The target is the enzyme [ribosomal protein bS18]-alanine N-acetyltransferase from bacteria, which acetylates the N-terminal alanine of a small-subunit ribosomal protein.

Target sequence: MAEKPPARIRKFVVGDINKILEIEEQAFPKTPYTKETFLNYANRLPDTFIIVESGKDIIGYIIFDMSGHVHSTAVKTGYRKKGFGKKLFKHALMCVEKKLWLEVRSKNRAAIEFYKRMGMKIISTIPGYYGNDDALILVLNHKK

The starting design is a helical minibinder of 79 residues.

Starting design: DEEIERLREEMKEFLERYADDEDFREMFEALRGADTIEDLRRFLRDLIRMLFKYPPFDFPKLWNIIIDLLVAIEKIEEQ

Backbone model:
Amino acid sequence: MAEKPPARIRKFVVGDINKILEIEEQAFPKTPYTKETFLNYANRLPDTFIIVESGKDIIGYIIFDMSGHVHSTAVKTGYRKKGFGKKLFKHALMCVEKKLWLEVRSKNRAAIEFYKRMGMKIISTIPGYYGNDDALILVLNHKK
Amino acid sequence: DEEIERLREEMKEFLERYADDEDFREMFEALRGADTIEDLRRFLRDLIRMLFKYPPFDFPKLWNIIIDLLVAIEKIEEQ
Repeated sequence: MAEKPPARIRKFVVGDINKILEIEEQAFPKTPYTKETFLNYANRLPDTFIIVESGKDIIGYIIFDMSGHVHSTAVKTGYRKKGFGKKLFKHALMCVEKKLWLEVRSKNRAAIEFYKRMGMKIISTIPGYYGNDDALILVLNHKK
Repeated sequence: DEEIERLREEMKEFLERYADDEDFREMFEALRGADTIEDLRRFLRDLIRMLFKYPPFDFPKLWNIIIDLLVAIEKIEEQ
């Protein structure tokens, strides 16, 4: 069996866009970000729009800012639980001073389980923030 | 706790800069009246709810103070 090339972390470039959109549509089939949304993130956050790749395959991405706010992240189906998400989150955590954090709908069980596997912990719940759904605040702290 | 007191002071200074705004003024006064850890946790939940009116990018420094306080409180309550 052929072994996959080692995972690599790098910044997004515009040539990646179609592969990012493929991942996005797979991960968020009802509400995928558009091409324009990703390109706006690349323009506003060029240093913190990060991809993980193996050979020619783009496996996942994370978009965050220097306050530690994670705006979006996804890993290609079939590559989950194989450490690619952890590589993305570890890289992002090393870029920021203290922590990564995000908000998520309490009913989005798949995303919550993914974030917990990344080592994030639920630190607060805001009842009814999304109307009929709560907001959960999750944090991943630097471990010193 | 020294870290909580330092973070409370940072929070006070931030909120005071915006105290001409009624919402921020109310949060500033609420923080001054938060004497217990339970009061502080309730204060933070109210502040977070107020801030969801704004895009998160507008106040990144304040959000960092909020998250640091939540983490510090959680460490104390782990006992």

The binder meets the target mainly through its third and fourth helices and the loop between them. On helix 3, I48 lay against target I126, R49 hydrogen-bonded to the backbone of P127, and F52 rested on Y129. In the loop, P56 touched H69, while F57 sat among L45, D65 and H71. Helix 4 ran along the target's strands: W63 met W101, N64 hydrogen-bonded to K99, I67 lay over K99, W101 and V139, D68 formed salt bridges with K98 and K99, and L70 and V71 reached I123 and N141. The target surface is therefore mixed, with aromatic and aliphatic patches set among lysines and an arginine.

All structures and binding outcomes described here were computed; none was measured in an experiment.

## Trial 1: F52R

Relative to the starting design, F52R was predicted to make the interaction with the target stronger, and it became the current lead. Residue 52 sits on helix 3, facing target Y129. Phenylalanine had offered only ring contact. The arginine side chain kept contact with Y129 and added a hydrogen bond to that residue's backbone. The likely benefit is that arginine can both lie against an aromatic ring and satisfy a polar backbone group.

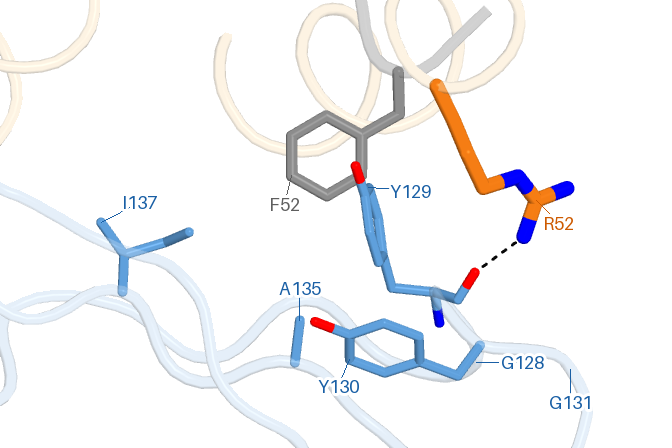
Close-up of F52R, with the old side chain in gray, the new one in orange and target residues including Y129, Y130 and I137 in blue. Each close-up shows one of several predicted models, with close polar atoms joined by dashes; the text goes by what most predictions agree on, which may be fewer bonds.

## Trial 2: R45K

The sequence containing R45K was predicted to bind the target about as tightly as the current lead, which stayed in place. Residue 45 is on helix 3, where arginine lay against target I126. Lysine kept that contact and its side chain gained a hydrogen bond to the backbone of T125. Both residues are long and positively charged, which probably explains why so little changed.

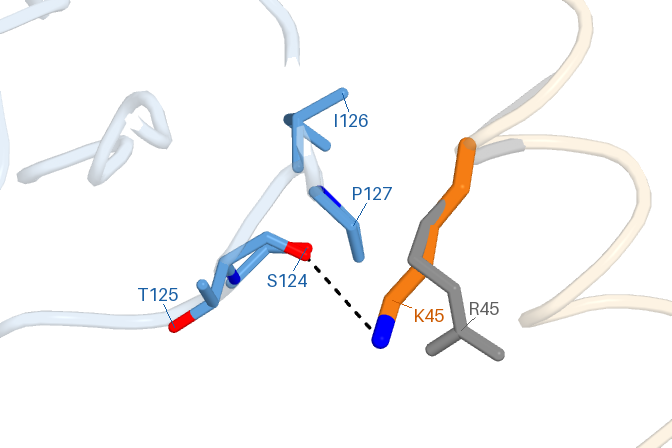
Close-up of R45K beside target residues S124, T125, I126 and P127.

## Trial 3: R45E/L70I

R45E/L70I: the predicted effect was strongly unfavorable for binding, and the current lead was kept. On helix 3, glutamate still touched target I126, as arginine had. On helix 4, isoleucine kept the contact with I123 but lost the one with S124. These small differences do not account for so large a drop. The reversal of charge at 45 is a possible cause, but the two substitutions were made together and neither can be singled out.

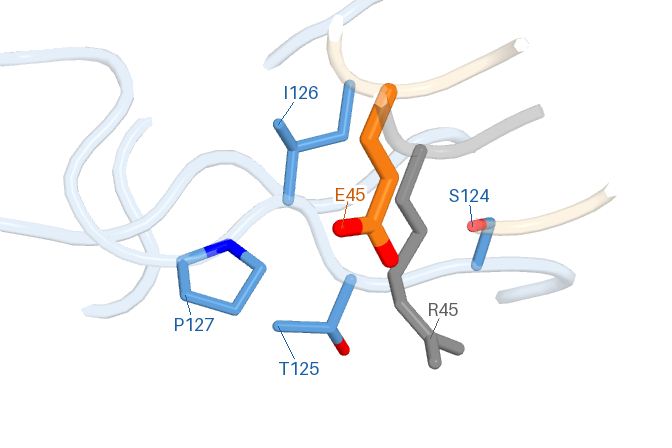
Close-up of R45E beside target residues S124, T125, I126 and P127.

## Trial 4: F57Y/D68A

Under F57Y/D68A, the predicted affinity of the binder hardly moved, and the current lead stayed. Residue 57 is in the loop, where phenylalanine touched target Y41, R44, L45 and H71; tyrosine kept only Y41 and R44. On helix 4, D68 had formed salt bridges with K98 and K99, and alanine could form none. Binder N64 also lost its hydrogen bond to K99. With so much polar contact gone, a compensating gain at 57 is conceivable, but this pair cannot show it.

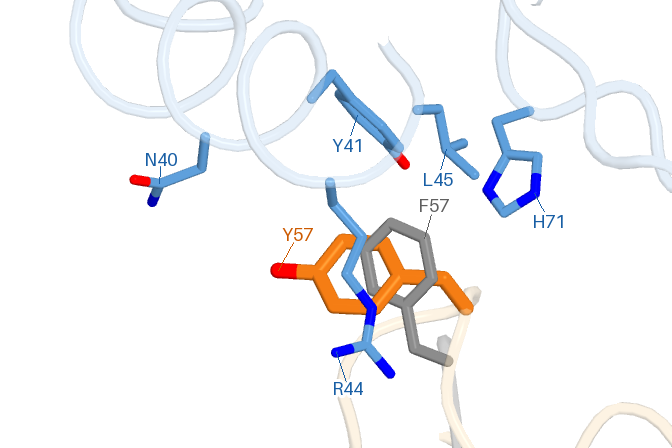
Close-up of F57Y near target residues N40, Y41, R44, L45 and H71.

## Trial 5: E78Q

Relative to the current lead, E78Q was predicted to make the interaction neither stronger nor weaker, so the lead did not change. Residue 78 lies near the end of helix 4, where glutamate formed a salt bridge with target K121. Glutamine is uncharged and made no steady contact. That the loss cost nothing suggests this salt bridge contributed little.

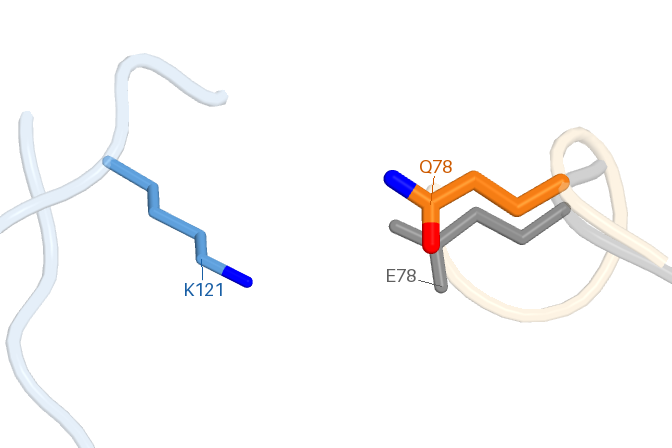
Close-up of E78Q near target residue K121.

## Trial 6: P56H

The sequence containing P56H was predicted to bind with much the same tightness, and it was not carried forward. In the loop, P56 had rested on target H71. Histidine turned to H69 and W101 instead and hydrogen-bonded to E103. The new polar contact brought no net gain, perhaps because it merely replaced what proline already provided.

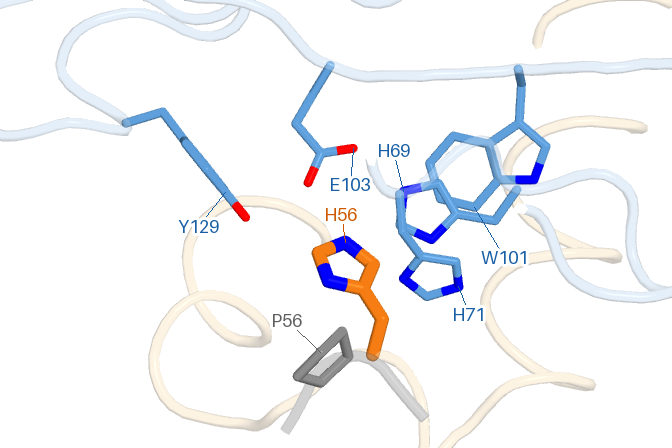
Close-up of P56H near target residues H69, H71, W101, E103 and Y129.

## Trial 7: F57Y

F57Y: the predicted effect was favorable for binding, and this single substitution became part of the current lead. Tyrosine held on to target Y41 and R44 while giving up L45 and H71, and the neighboring binder residue D58 gained a salt bridge with R44. Tyrosine keeps the aromatic ring and adds a polar hydroxyl, which plausibly suits a site containing both a tyrosine and an arginine. Set beside the neutral F57Y/D68A pair, this result hints that losing D68 had a cost.

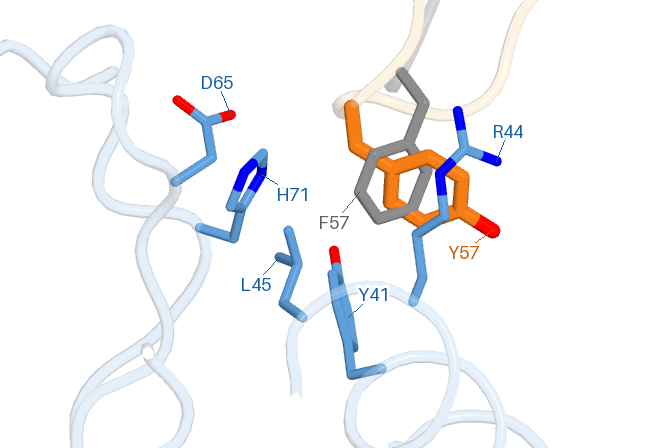
Close-up of F57Y near target residues Y41, R44, L45, D65 and H71.

## Trial 8: P56F

Under P56F, the predicted affinity moved sharply downward, and the current lead was retained. The phenylalanine ring reached target H69, W101 and E103, more than proline had touched. Yet contacts nearby were lost: R49 with I126, Y57 with Y41, and the D58 salt bridge with R44. The bulky ring probably gained its own contacts at the expense of its neighbors'.

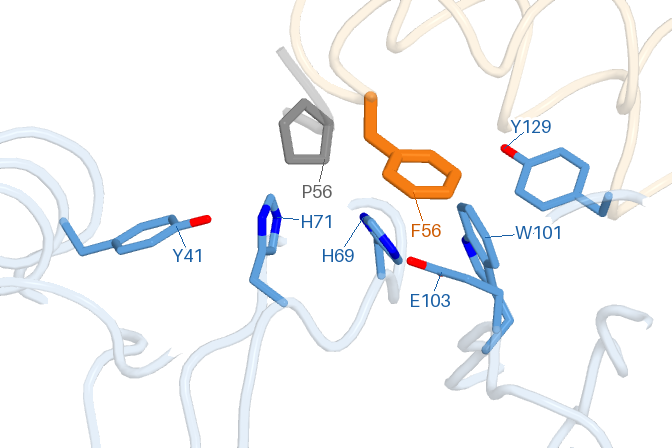
Close-up of P56F near target residues Y41, H69, H71, W101, E103 and Y129.

## Trial 9: R45L

Relative to the current lead, R45L was predicted to leave the strength of the interaction essentially unchanged, and the lead stood. Arginine had lain against target I126; leucine made only light contact with the stretch from S124 to P127. Leucine is shorter and uncharged, so a positive charge at this position appears not to be essential.

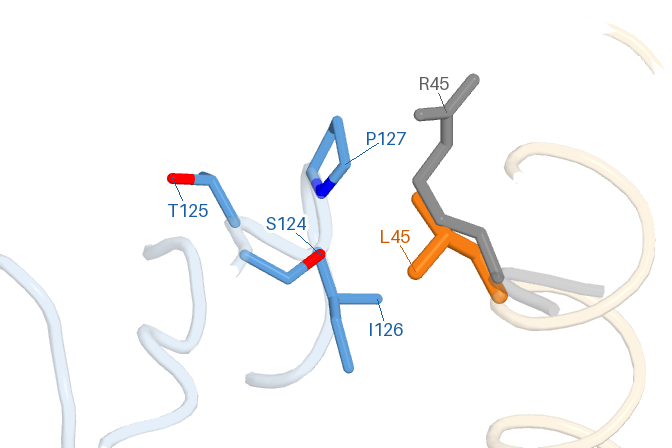
Close-up of R45L beside target residues S124, T125, I126 and P127.

## Trial 10: P60I/I67V

The sequence containing P60I/I67V was predicted to bind the target more tightly, and both substitutions entered the current lead. Both positions are on helix 4. P60 had only grazed target S67, whereas isoleucine settled against D65. Valine at 67 kept isoleucine's contacts with K99 and W101. The backbone of binder Y57 also gained a hydrogen bond to R44. The larger side chain at 60 may have helped, but the pair does not separate the two effects.

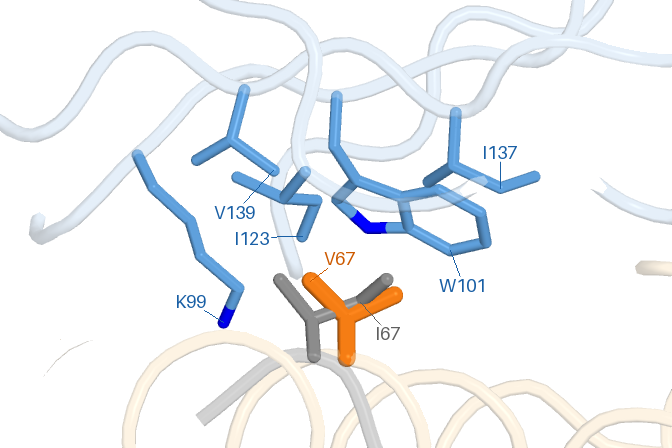
Close-up of I67V near target residues K99, W101, I123, I137 and V139.

## Trial 11: Y57R

Y57R: the predicted effect was strongly unfavorable for binding, and the current lead was kept. Tyrosine had touched target Y41 and R44, with its backbone hydrogen-bonded to R44. With arginine, the modelling did not settle on a reliable placement, so no new contacts can be described. A plausible reason is that the substitution puts a second positive charge near R44 and removes the aromatic ring.

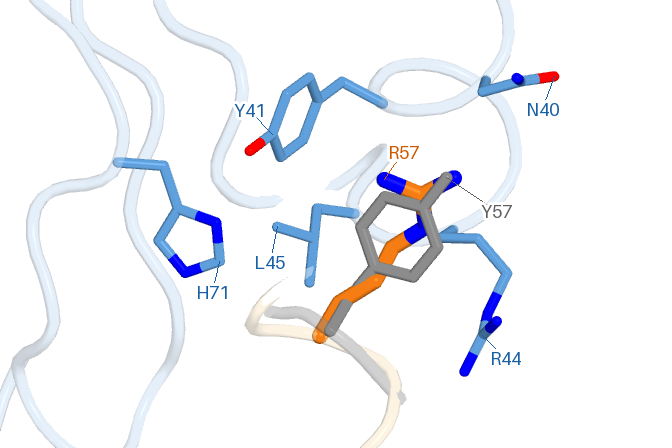
Close-up of Y57R laid onto the earlier design's pose, near target residues N40, Y41, R44, L45 and H71.

## Trial 12: Y57P

Under Y57P, the predicted affinity fell steeply, and the current lead again stayed. Proline still touched target Y41 and R44, but the backbone hydrogen bond to R44 was gone. Proline is also smaller than tyrosine and has no aromatic ring, so its contact with these residues was probably a poorer substitute.

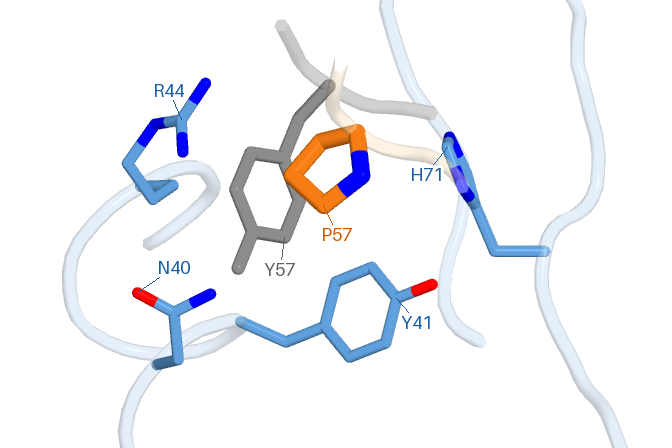
Close-up of Y57P near target residues N40, Y41, R44 and H71.

## Trial 13: E78K

Relative to the current lead, E78K was predicted to make the interaction neither stronger nor weaker, and it was not carried forward. In this lead, E78 no longer made a steady contact. Lysine came close to target K121, a pairing of like charges that would normally be unwelcome. Its lack of effect suggests that this end of helix 4 matters little to binding.

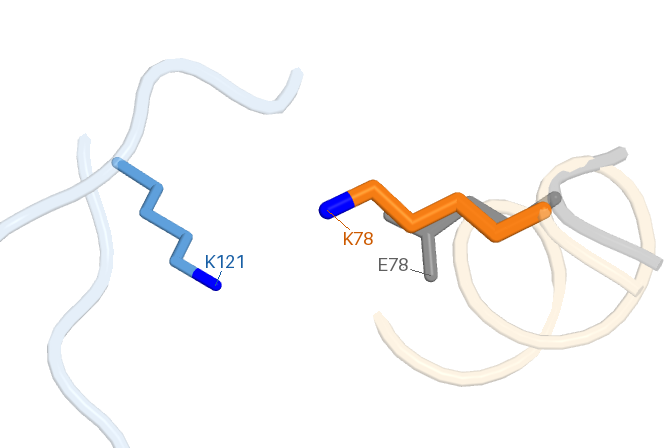
Close-up of E78K near target residue K121.

## Trial 14: I48M/N64S/V71E/E74H

The sequence containing I48M/N64S/V71E/E74H was predicted to bind the target more tightly, and all four substitutions joined the current lead. On helix 3, methionine kept isoleucine's contacts with target I126 and Y129 and added I137. The other three changes are on helix 4. Serine at 64 gave up asparagine's hydrogen bond to K99. Where V71 had touched only V139, glutamate formed a salt bridge with K99, hydrogen-bonded to N141 and also met I123. Histidine at 74 lay against I123 and hydrogen-bonded to its backbone, where glutamate had barely reached it. The new charge pairing with K99 is an attractive explanation, but no single substitution can claim the gain.

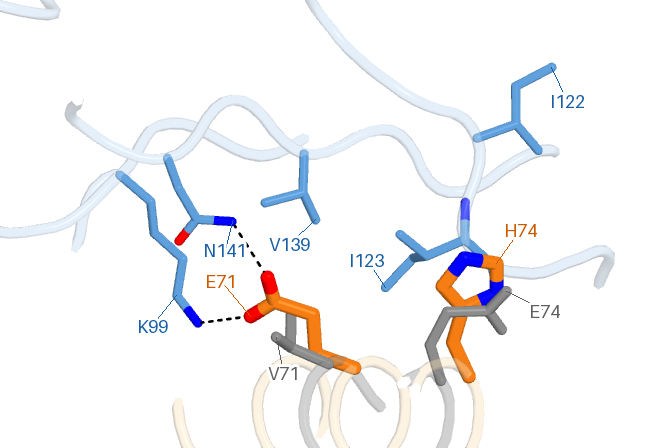
Close-up of V71E and E74H near target residues K99, I122, I123, V139 and N141.

## Trial 15: V67I

V67I: the predicted effect was neutral for binding, and the current lead was unchanged. On helix 4, valine rested on target W101; isoleucine kept that contact and added V139. Both are branched, nonpolar side chains, and the slightly larger one evidently brought little extra.

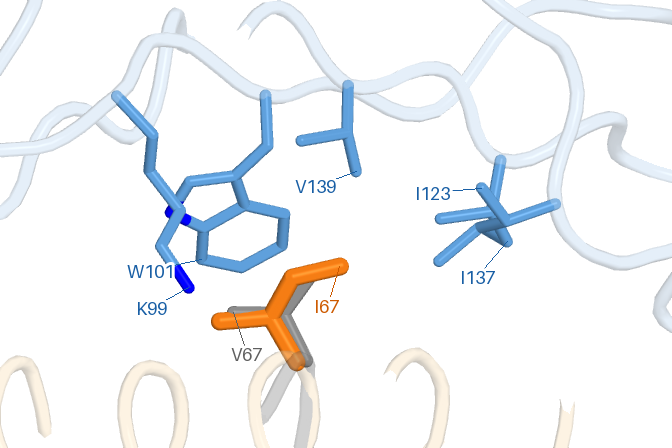
Close-up of V67I near target residues K99, W101, I123, I137 and V139.

## Trial 16: F14E/W63R

Under F14E/W63R, the predicted affinity did not move appreciably, and the current lead remained. Residue 14, on helix 1, made no steady target contact before or after. On helix 4, W63 had touched target H69 and W101; arginine kept only W101. Elsewhere, R45 gained a hydrogen bond to the backbone of T125, while Y57 lost L45 and E71 lost V139. These gains and losses may have offset one another.

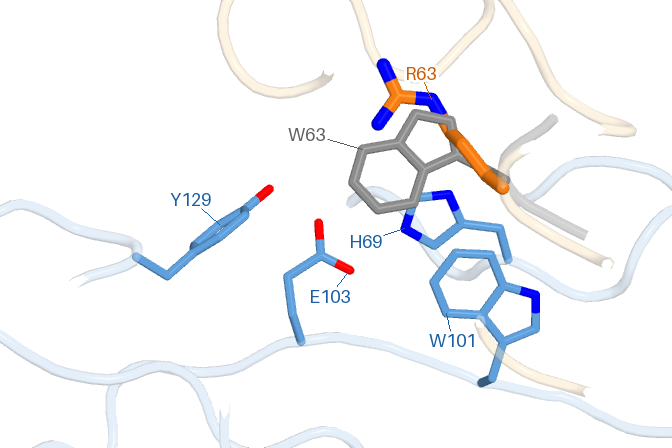
Close-up of W63R, from the trial that also changed F14, near target residues H69, W101, E103 and Y129.

## Trial 17: W63R

Relative to the current lead, W63R alone was predicted to leave the interaction about as strong as before, so it was not adopted. Arginine again kept target W101 and lost H69. Binder D68 gained a salt bridge with K98, while Y57 again lost L45. Arginine can lie against an aromatic ring, which may be why it could stand in for tryptophan here.

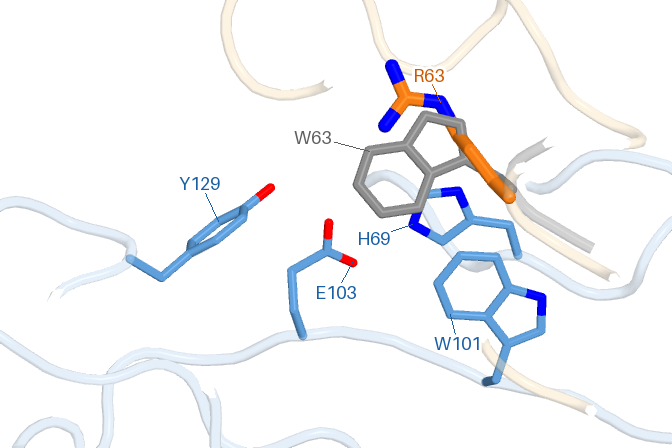
Close-up of W63R as a single substitution near target residues H69, W101, E103 and Y129.

## Trial 18: L62I

The sequence containing L62I was predicted to bind with unchanged tightness, and the current lead held. Residue 62 is on helix 4 but made no steady target contact with either side chain. L70 gained contact with target I126, without visible benefit. A swap between two similar nonpolar residues away from the target would be expected to do little.

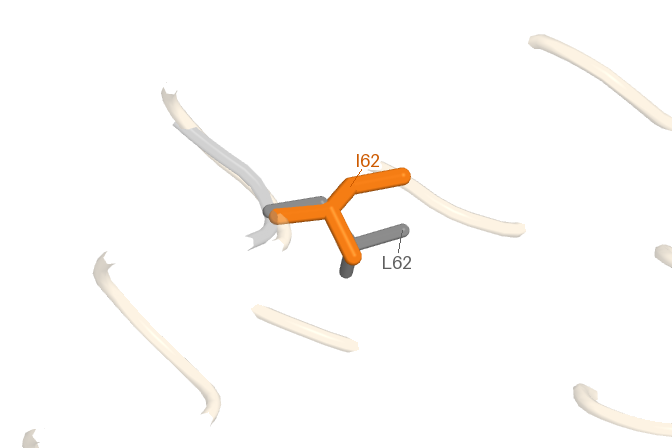
Close-up of L62I, with no target residue close enough to be drawn.

## Trial 19: I4L/R45K

I4L/R45K: the predicted effect was neutral for binding, and neither substitution was carried forward. Residue 4, on helix 1, made no steady target contact before or after. At 45, lysine kept arginine's contact with target I126. Both replacements preserve the general character of the original side chain, which fits the small effect.

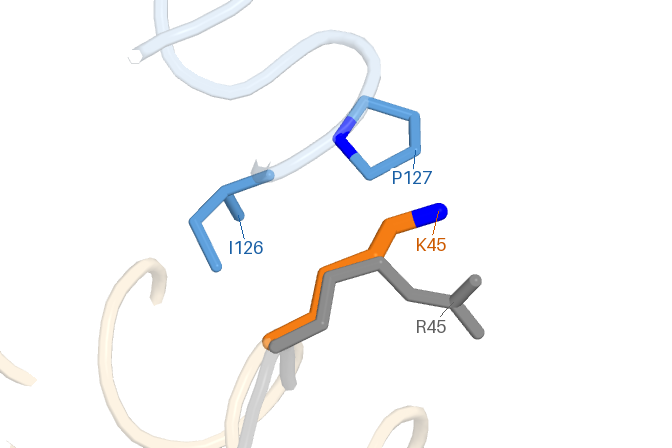
Close-up of R45K near target residues I126 and P127.

## The final design

The best design overall was the lead established by I48M/N64S/V71E/E74H, which also carried F52R, F57Y, P60I and I67V. It was predicted to bind far more strongly than the starting design.

Final design: DEEIERLREEMKEFLERYADDEDFREMFEALRGADTIEDLRRFLRDLMRMLRKYPPYDFIKLWSIIVDLLEAIHKIEEQ

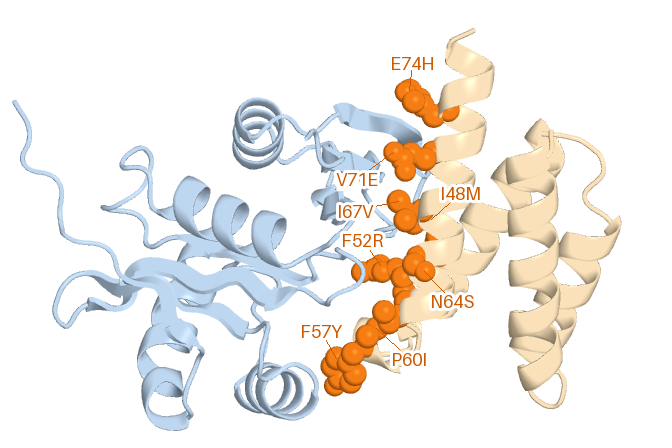
The whole final complex, with the target in pale blue, the binder in pale orange and the side chains that differ from the start as orange spheres.

## What this target wants from a binder

The predictions favor a binder whose helix 3, connecting loop and helix 4 each match a different part of the surface. The clearest lessons come from positions 52 and 57, where single substitutions improved the lead. At 52, arginine was favored over phenylalanine, touching target Y129 and hydrogen-bonding to its backbone. At 57, the site around Y41 and R44 favored tyrosine over phenylalanine, while arginine and proline were both strongly disfavored. An aromatic ring with a polar group is the best choice seen there.

Position 56 accepted proline or histidine but not phenylalanine, so a bulky nonpolar ring is best avoided there. On helix 4, a nonpolar residue at 60 and a negative charge at 71, facing K99, both appeared in improved designs, as did methionine at 48 and histidine at 74. Each arrived with other changes, so their separate value remains open. Keeping D68 near K98 and K99 also looks prudent, though the evidence is indirect.

Other positions were forgiving. Position 45 tolerated arginine, lysine and leucine; glutamate appeared only in a much weaker pair, so it is a risk rather than a proven fault. Position 63 accepted tryptophan or arginine against W101, and 67 accepted valine or isoleucine. At 78, losing or even reversing the charge near K121 made little difference. The predictions favor spending design effort on the loop and the polar contacts flanking it before this far end of helix 4.